Student: The target is a putative lipoprotein from Enterobacteriaceae: MKPVFDQAFTKVVTTPADALQPLIPAAQTFTQQLVMVGDYIAQQGTQVSFVANGIQFPTSQQASEYNKLIAPLPAQHQAFNQAWTTAVTATQ

The starting design is an antibody Fv: VH: QVQLVESGGNVVQPGRSLRLSCTASGFTFSDNHMHWVRQAPDKGLEWVAIIFSSSGRKFYADSVKGRFTISRDNSKDTLYLQMNSLRAEDTAVYYCAKESVGSDAFGYIDVWGQGTTVTVSS VL: DIQMTQSPSTLSASVGDRVTITCRASQSIYNYLAWYQQKPGKAPKLLIYKASTLQSGVPSRFSGSGSGTEFTLTISGLQPDDFATYYCQQSFYLPTFGQGTKVEIK

This is the structural model for those sequences.
Amino acid sequence: MKPVFDQAFTKVVTTPADALQPLIPAAQTFTQQLVMVGDYIAQQGTQVSFVANGIQFPTSQQASEYNKLIAPLPAQHQAFNQAWTTAVTATQ
Amino acid sequence: QVQLVESGGNVVQPGRSLRLSCTASGFTFSDNHMHWVRQAPDKGLEWVAIIFSSSGRKFYADSVKGRFTISRDNSKDTLYLQMNSLRAEDTAVYYCAKESVGSDAFGYIDVWGQGTTVTVSS
Amino acid sequence: DIQMTQSPSTLSASVGDRVTITCRASQSIYNYLAWYQQKPGKAPKLLIYKASTLQSGVPSRFSGSGSGTEFTLTISGLQPDDFATYYCQQSFYLPTFGQGTKVEIK
């Protein structure tokens, strides 16, 4: 009784979850990077200026550090989108 | 010549604290993000922490977060690692590491120190 | 964390051989990958960064390729100085290393 139910339950529940497993790490990487960027801006406090073309910092080294945290975001966003597309395709 | 020299490695009991130092020379220390990387006996490399050159922003591996603190003194060209609540699994050679200039993201390490050995044993 | 898995763990080879070491990432890291060489009792040395860019002073028999989740380090014409342990490292997120590949004399 239990083994047959467990097998049927596993097939229905775990197949979509298996397709989602690569998606979760990609989402965590991207969102955690966004938090790092936000925390950087917040810790600079009143030193930051928001202008038409983005964010200005008082020193070139602060701008460089910010750009370092920003640099992987486009690729991380694309990795998340690719994992999402794969997961959606696998659940169809 | 670009050089990193670690010091402060010792034999300590679990639960104790230890502070490592790394003196830099041959480059502008204040322009460079700095890392600690460790290697347990007969094991692979494990990244430990980074500190940014200007802002002093710090990031840690999960295995040490909350116990270790990376810091720097740019006026002395010195990097530090404060290690609290030491465990047996913290036993390793600890390398001071310089990130390459012009790296994007969390970077690549182009200069390593010789290492300093930390042994945590009962 | 992004898991980095190297294969093989150990590789036996002769001088003059072409050897290939593989590194796999648990998620796409695009080209944010470096290769390091380490000899016993010595600190690691950077060989390759951005997956395929050779570090200054590294012999041209070393090459790297790959993107996304699969990467290779190739040594064409293995020399006695090349018997060492090799590590891959991603910098797409907080750094992580592969477990290493030891290249030994056959």
């Amino acid at each position: 009784m239990k083994p047959v139910f467990d097998q049927a339950f596993t097939k229905v529940v775990t197949t979509p979850a298996d397709a989602l497993q690569p998606l979760i790490p990609a989402a965590q990487t991207f969102t955690q990077q966004l938090v790092m960027v936000g925390d950087y801006i917040a810790q600079q406090g009143t030193q930051v200026s928001f202008v038409a073309n983005g964010i200005q910092f008082p020193t070139s080294q602060q701008a460089s550090e910010y750009n370092k945290l920003i640099a992987p975001l486009p690729a991380q966003h694309q990795a998340f989108n690719q994992a999402w597309t794969t997961a959606v395709t696998a659940t169809q | 010549q670009v050089q990193l020299v670690e010091s402060g490695g010792n034999v300590v009991q679990p639960g104790r604290s230890l502070r490592l130092s790394c003196t830099a020379s041959g480059f502008t220390f204040s322009d460079n993000h700095m890392h600690w990387v460790r290697q347990a006996p007969d094991k692979g490399l494990e990244w430990v922490a980074i500190i940014f050159s200007s802002s002093g922003r710090k990031f840690y591996a999960d295995s040490v977060k909350g116990r270790f603190t990376i810091s720097r003194d740019n006026s002395k060209d010195t990097l530090y690692l404060q290690m609290n609540s030491l465990r047996a699994e913290d036993t390793a050679v600890y390398y001071c590491a310089k990130e390459s200039v012009g790296s994007d993201a969390f970077g690549y390490i182009d200069v390593w120190g010789q290492g300093t050995t930390v042994t945590v044993s009962s | 964390d992004i898991q980095m898995t190297q294969s093989p763990s150990t590789l036996s080879a002769s001088v003059g051989d072409r050897v290939t070491i593989t590194c796999r990432a648990s998620q796409s890291i695009y080209n944010y990958l470096a290769w390091y060489q380490q000899k016993p009792g010595k600190a690691p040395k950077l060989l390759i960064y951005k997956a395929s860019t050779l570090q200054s002073g590294v012999p041209s028999r070393f090459s790297g390729s790959g993107s996304g989740t699969e990467f290779t380090l190739t040594i064409s014409g293995l020399q006695p100085d090349d018997f060492a342990t090799y590590y891959c490292q991603q910098s797409f997120y907080l750094p992580t290393f592969g477990q290493g590949t030891k290249v030994e004399i056959k």

How does it sit on the target?

Tutor: It lies across a helical surface. Numbering each chain sequentially, VH Phe52 rests on target Glu65, Lys68 and Leu69, while the backbone of VH Ser53, Ser54 and Ser55 hydrogen-bonds to that same glutamate. VH Glu99 forms a salt bridge with target Lys68, and VH Phe59 covers target Met36. VL Tyr30, Phe92 and Tyr93 add aromatic contacts nearby. All structures and binding changes here are computed predictions, unconfirmed by measurement.

Student: I'm curious whether VH F52N with VL Y30T leaves the target more firmly bound.

Tutor: No, it is predicted to be bound far less firmly. The mutations remove the VH ring lying on target Glu65, Lys68 and Leu69, and the VL tyrosine that touches target Ala75 and hydrogen-bonds to Gln78. Small polar replacements probably cannot cover those surfaces, but the mutant has no reliable pose, and neither mutation is isolated.

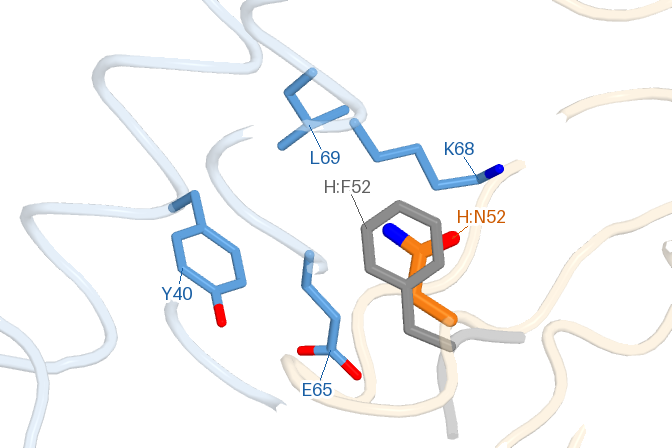
VH F52N overlaid on the earlier pose, with the old side chain gray, the new one orange, and target Tyr40, Glu65, Lys68 and Leu69 blue. Here and below, any dashes link polar atoms that lie close in one sampled model; the text counts only contacts that most of the models share.

Student: Does VH D31L strengthen binding?

Tutor: No, predicted binding stays about the same. Leucine exchanges aspartate's hydrogen bond to target Gln61 for packing against it, and VH Arg57 stops packing against target Gln43. The trade seems roughly even, so the starting design remains the incumbent.

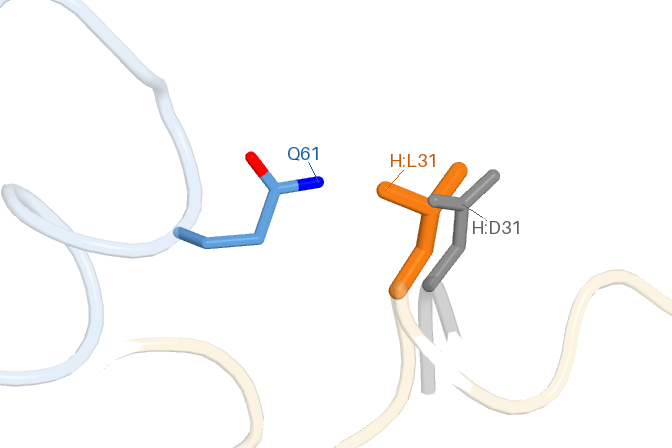
VH D31L beside target Gln61, with the old binder overlaid on the new pose.

Student: How would you categorise VH S54G with VL F92Y: affinity-enhancing, reducing or neutral?

Tutor: Affinity-enhancing, by prediction, and this mutant becomes the incumbent. VH Gly54 keeps the backbone bond to target Glu65. Whereas VL Phe92 lies against target Ala75 and Gln76, tyrosine meets Ala71, and its hydroxyl allows a hydrogen bond to that residue's backbone. The pose shifts too: VH Ser30 and Ser53 gain bonds to target Gln61, and VH His33 to target Ser64, while some packing on target Tyr40 and Gln43 goes. Either mutation, or both, could be responsible.

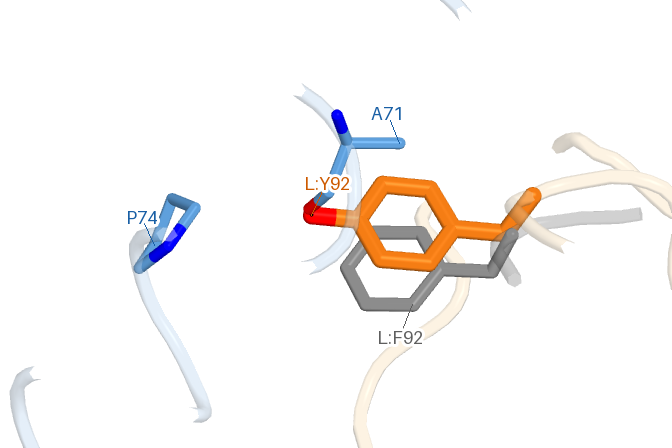
VL F92Y near target Ala71 and Pro74, with the old binder overlaid on the new pose.

Student: Is binding lost with VH S53H and VH A105L?

Tutor: Yes, predicted binding declines sharply. In the incumbent, VH Ser53 hydrogen-bonds to target Gln61, and VH Ala105 nestles against target Ser64 and Asn67. Larger side chains may crowd these close approaches, though the mutant cannot be placed well enough to tell.

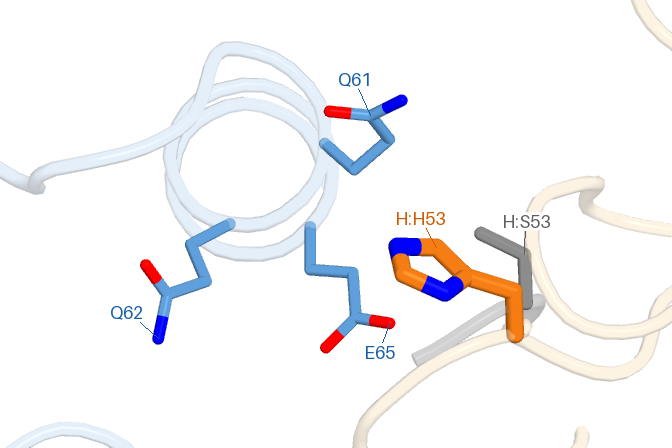
VH S53H with target Gln61, Gln62 and Glu65.

Student: Should VL Y93F be considered a gain-of-binding mutant?

Tutor: No, it is expected to lose a great deal of binding. Both rings touch target Pro72, but VH Phe52 loses contact with target Leu69, and VH Phe106 with target Lys68. The hydroxyl may help seat the antibody; the local contacts don't explain so large a drop.

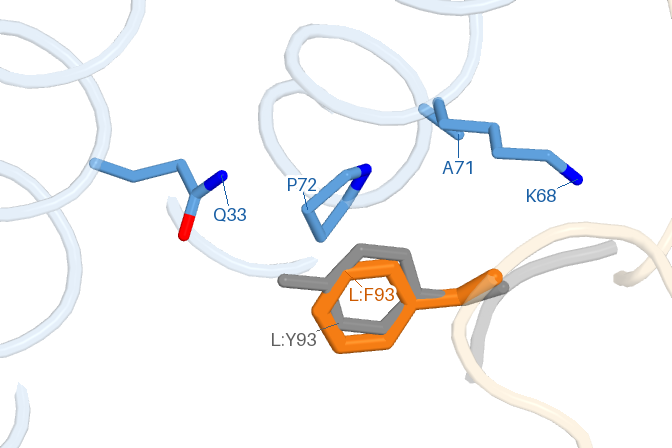
VL Y93F with target Gln33, Lys68, Ala71 and Pro72.

Student: Could VH S53K with VH R57S give a tighter hold?

Tutor: No, the modelled hold is much looser, with no dependable pose. VH Arg57 ordinarily lies along target Tyr40 and hydrogen-bonds to Gln43, which serine is probably too short to do. Lysine meanwhile replaces the small partner of target Gln61 with a long, charged chain. Their effects cannot be separated.

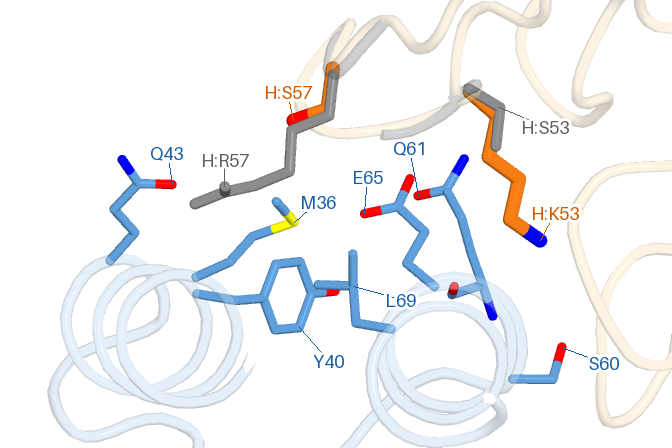
VH R57S and S53K overlaid on the earlier pose, near target Tyr40, Gln43, Gln61 and Glu65.

Student: I wonder whether VH G54Q binds the target more firmly than the incumbent does.

Tutor: Yes, more firmly in the prediction, so it is carried forward. Glutamine retains the backbone bond to target Glu65 and adds packing against Gln61, Gln62 and Glu65. A long, neutral, polar side chain plausibly suits this polar patch, which glycine cannot cover. VH Val101 also gains contact with target Ser60 and Ser64, and VH Ser55 with target Tyr40, although VH Ser30 and Ser53 give up their bonds to target Gln61.

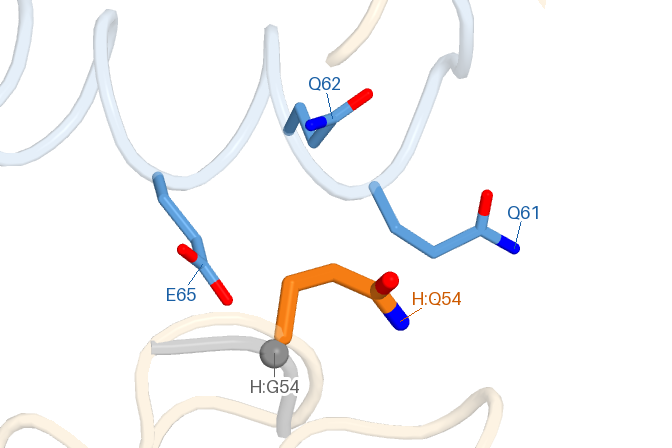
VH G54Q with target Gln61, Gln62 and Glu65.

Student: Which affinity category fits VH F52A with VL Y93L?

Tutor: Strongly affinity-reducing, as computed. The incumbent's two rings both touch target Lys68, with VH Phe52 also covering target Glu65 and Leu69, and VL Tyr93 target Ala71 and Pro72. Shrinking both probably strips away broad packing, but no trustworthy pose emerges to show which matters more.

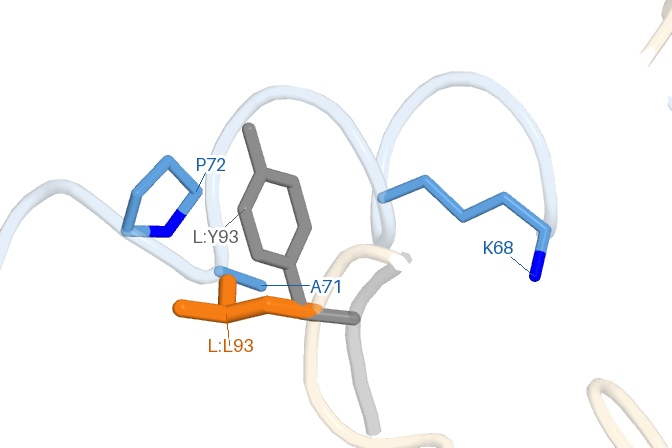
VL Y93L overlaid on the earlier pose, with target Lys68, Ala71 and Pro72.

Student: Does VH F59Y cost any binding?

Tutor: Yes, predicted binding falls steeply. Either ring contacts target Met36 and Leu69, a greasy patch where a hydroxyl may be costly to bury. Other contacts rearrange as well: VH Ser55 gains a backbone bond to target Gln43, but VH Ile50 leaves target Lys68, and VH Val101 leaves target Ser60 and Ser64.

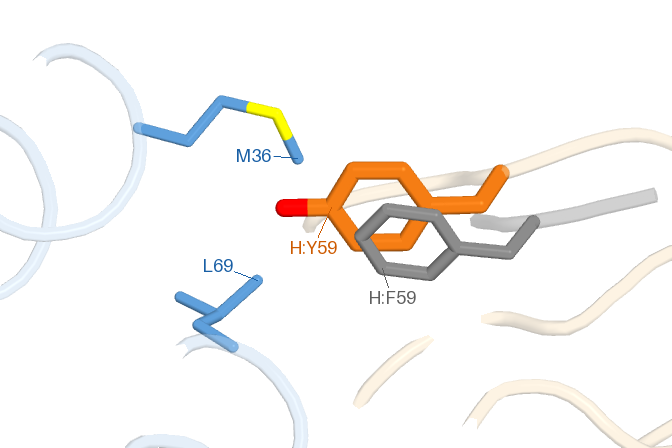
VH F59Y with target Met36 and Leu69.

Student: Does VH S53M count as a gain of binding?

Tutor: No, it is a large predicted loss. Methionine leans on target Gln61, but this position's backbone bond to Glu65 disappears. VH Gln54 also loses packing on target Gln62 and Glu65, and VH Ser55 on target Tyr40, suggesting that the extra bulk displaces the loop.

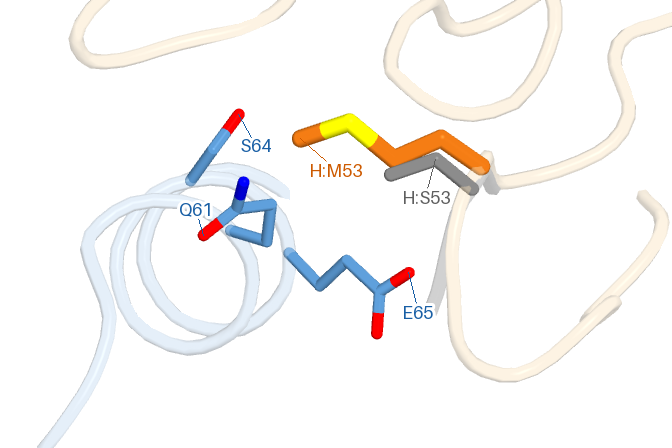
VH S53M with target Gln61, Ser64 and Glu65.

Student: Might VH S55A tighten the hold?

Tutor: No, a far looser hold is expected. Alanine preserves the contact with target Tyr40 and the backbone bond to Glu65, but lacks the hydroxyl that also bonds to that glutamate. VH Ser53 picks up a bond to target Glu65, apparently without compensating.

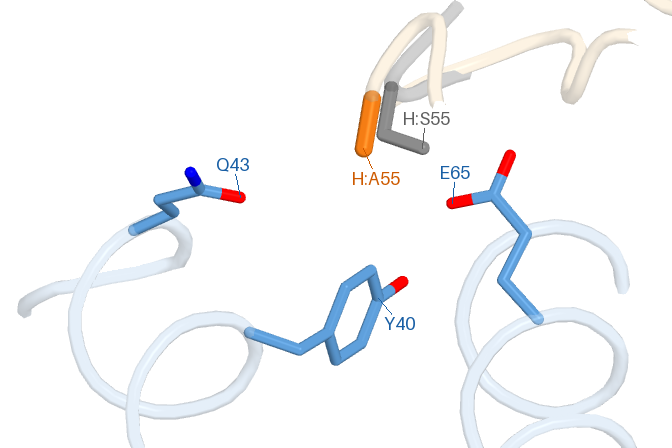
VH S55A with target Tyr40, Gln43 and Glu65.

Student: I'd like to know whether VH S55N leaves the target more firmly bound.

Tutor: No, much less firmly, according to the prediction. Asparagine can donate hydrogen bonds, but it is larger and may not fit where serine meets target Tyr40 and Glu65. That remains an inference, since the mutant's placement is uncertain.

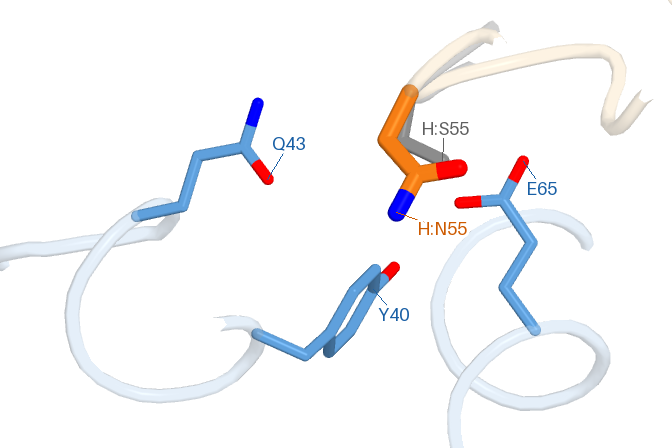
VH S55N with target Tyr40, Gln43 and Glu65.

Student: Is binding stronger with VH F52L and VH S55G?

Tutor: No, computed binding gets far weaker, and no convincing pose appears. Leucine is hydrophobic but lacks the flat face that spans target Glu65, Lys68 and Leu69. Glycine removes the hydroxyl bonded to target Glu65 and may loosen the loop. Either could account for the loss.

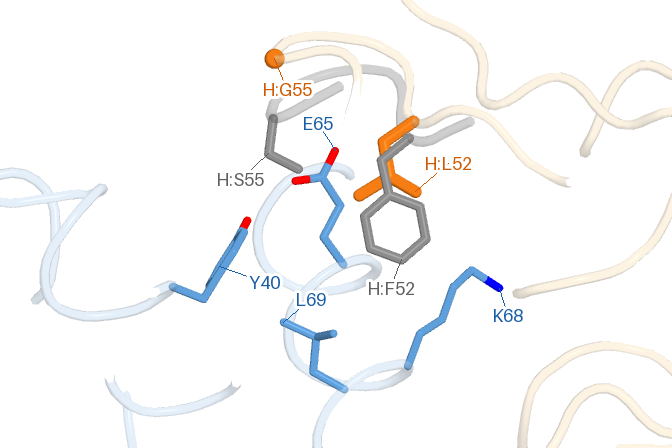
VH F52L and S55G overlaid on the earlier pose, with target Tyr40, Glu65, Lys68 and Leu69.

Student: Is VH F52I with VH S53H enhancing, reducing or neutral?

Tutor: It greatly reduces predicted affinity. Branched isoleucine may fit poorly where the ring covers target Lys68 and Leu69, and histidine may disturb serine's backbone bond to target Glu65. With paired mutations and an unresolved pose, both explanations are tentative.

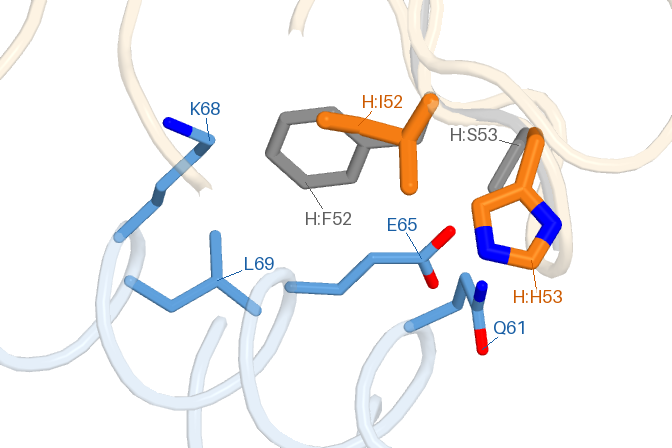
VH F52I and S53H overlaid on the earlier pose, with target Gln61, Glu65, Lys68 and Leu69.

Student: Is any binding lost with VH R57L?

Tutor: Yes, modelled binding declines. Arginine's packing on target Tyr40 and hydrogen bond to Gln43 give way to a leucine contact with target Leu69. That hydrophobic contact seems not to repay the loss of arginine's reach and polar tip.

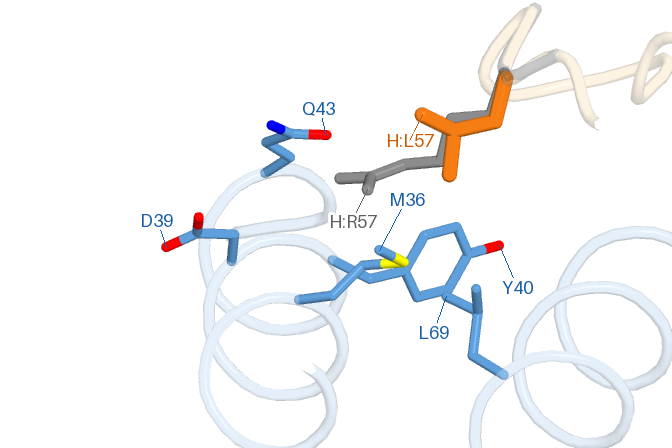
VH R57L with target Met36, Asp39, Tyr40, Gln43 and Leu69.

Student: Which design comes out best overall?

Tutor: The incumbent carrying VL F92Y and VH S54Q, the latter reached through glycine. It is predicted to bind far better than the start, with a confidently modelled interface: VH: QVQLVESGGNVVQPGRSLRLSCTASGFTFSDNHMHWVRQAPDKGLEWVAIIFSQSGRKFYADSVKGRFTISRDNSKDTLYLQMNSLRAEDTAVYYCAKESVGSDAFGYIDVWGQGTTVTVSS VL: DIQMTQSPSTLSASVGDRVTITCRASQSIYNYLAWYQQKPGKAPKLLIYKASTLQSGVPSRFSGSGSGTEFTLTISGLQPDDFATYYCQQSYYLPTFGQGTKVEIK

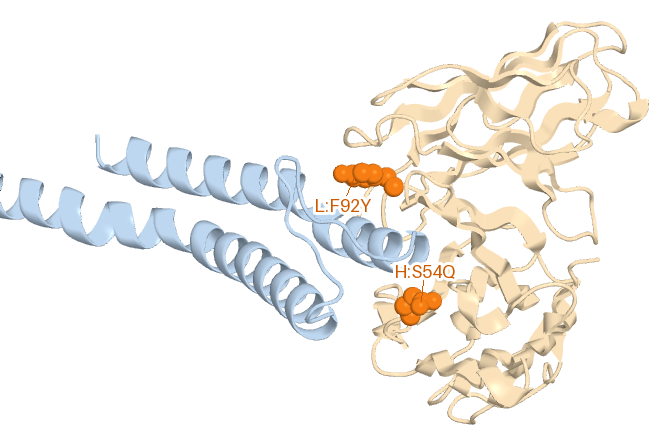
The final complex, with the target pale blue, the binder pale orange, and the changed side chains, VH Gln54 and VL Tyr92, as orange spheres.

Student: So what does this target want from a binder?

Tutor: The predictions favor a VH loop that grips target Glu65 through the backbone of positions 53 to 55. They prefer small serine at VH 53, the serine hydroxyl at VH 55, and glutamine over glycine between them. Around this, they favor VH Phe59 on target Met36 and Leu69, VH Arg57 reaching target Tyr40 and Gln43, and VL Tyr93 beside target Pro72.

VH Phe52 and VL Tyr92 also belong to the favored interface, though their evidence comes only from paired mutations. The salt bridge from VH Glu99 to target Lys68 persists, but no mutant probes it.

The predictions argue against bulk at VH 53, replacing VH Ser55, shortening VH Arg57, and probably removing the ring at VH 52. They also warn against treating phenylalanine and tyrosine as interchangeable: the hydroxyl is favored at VL 93 and disfavored at VH 59.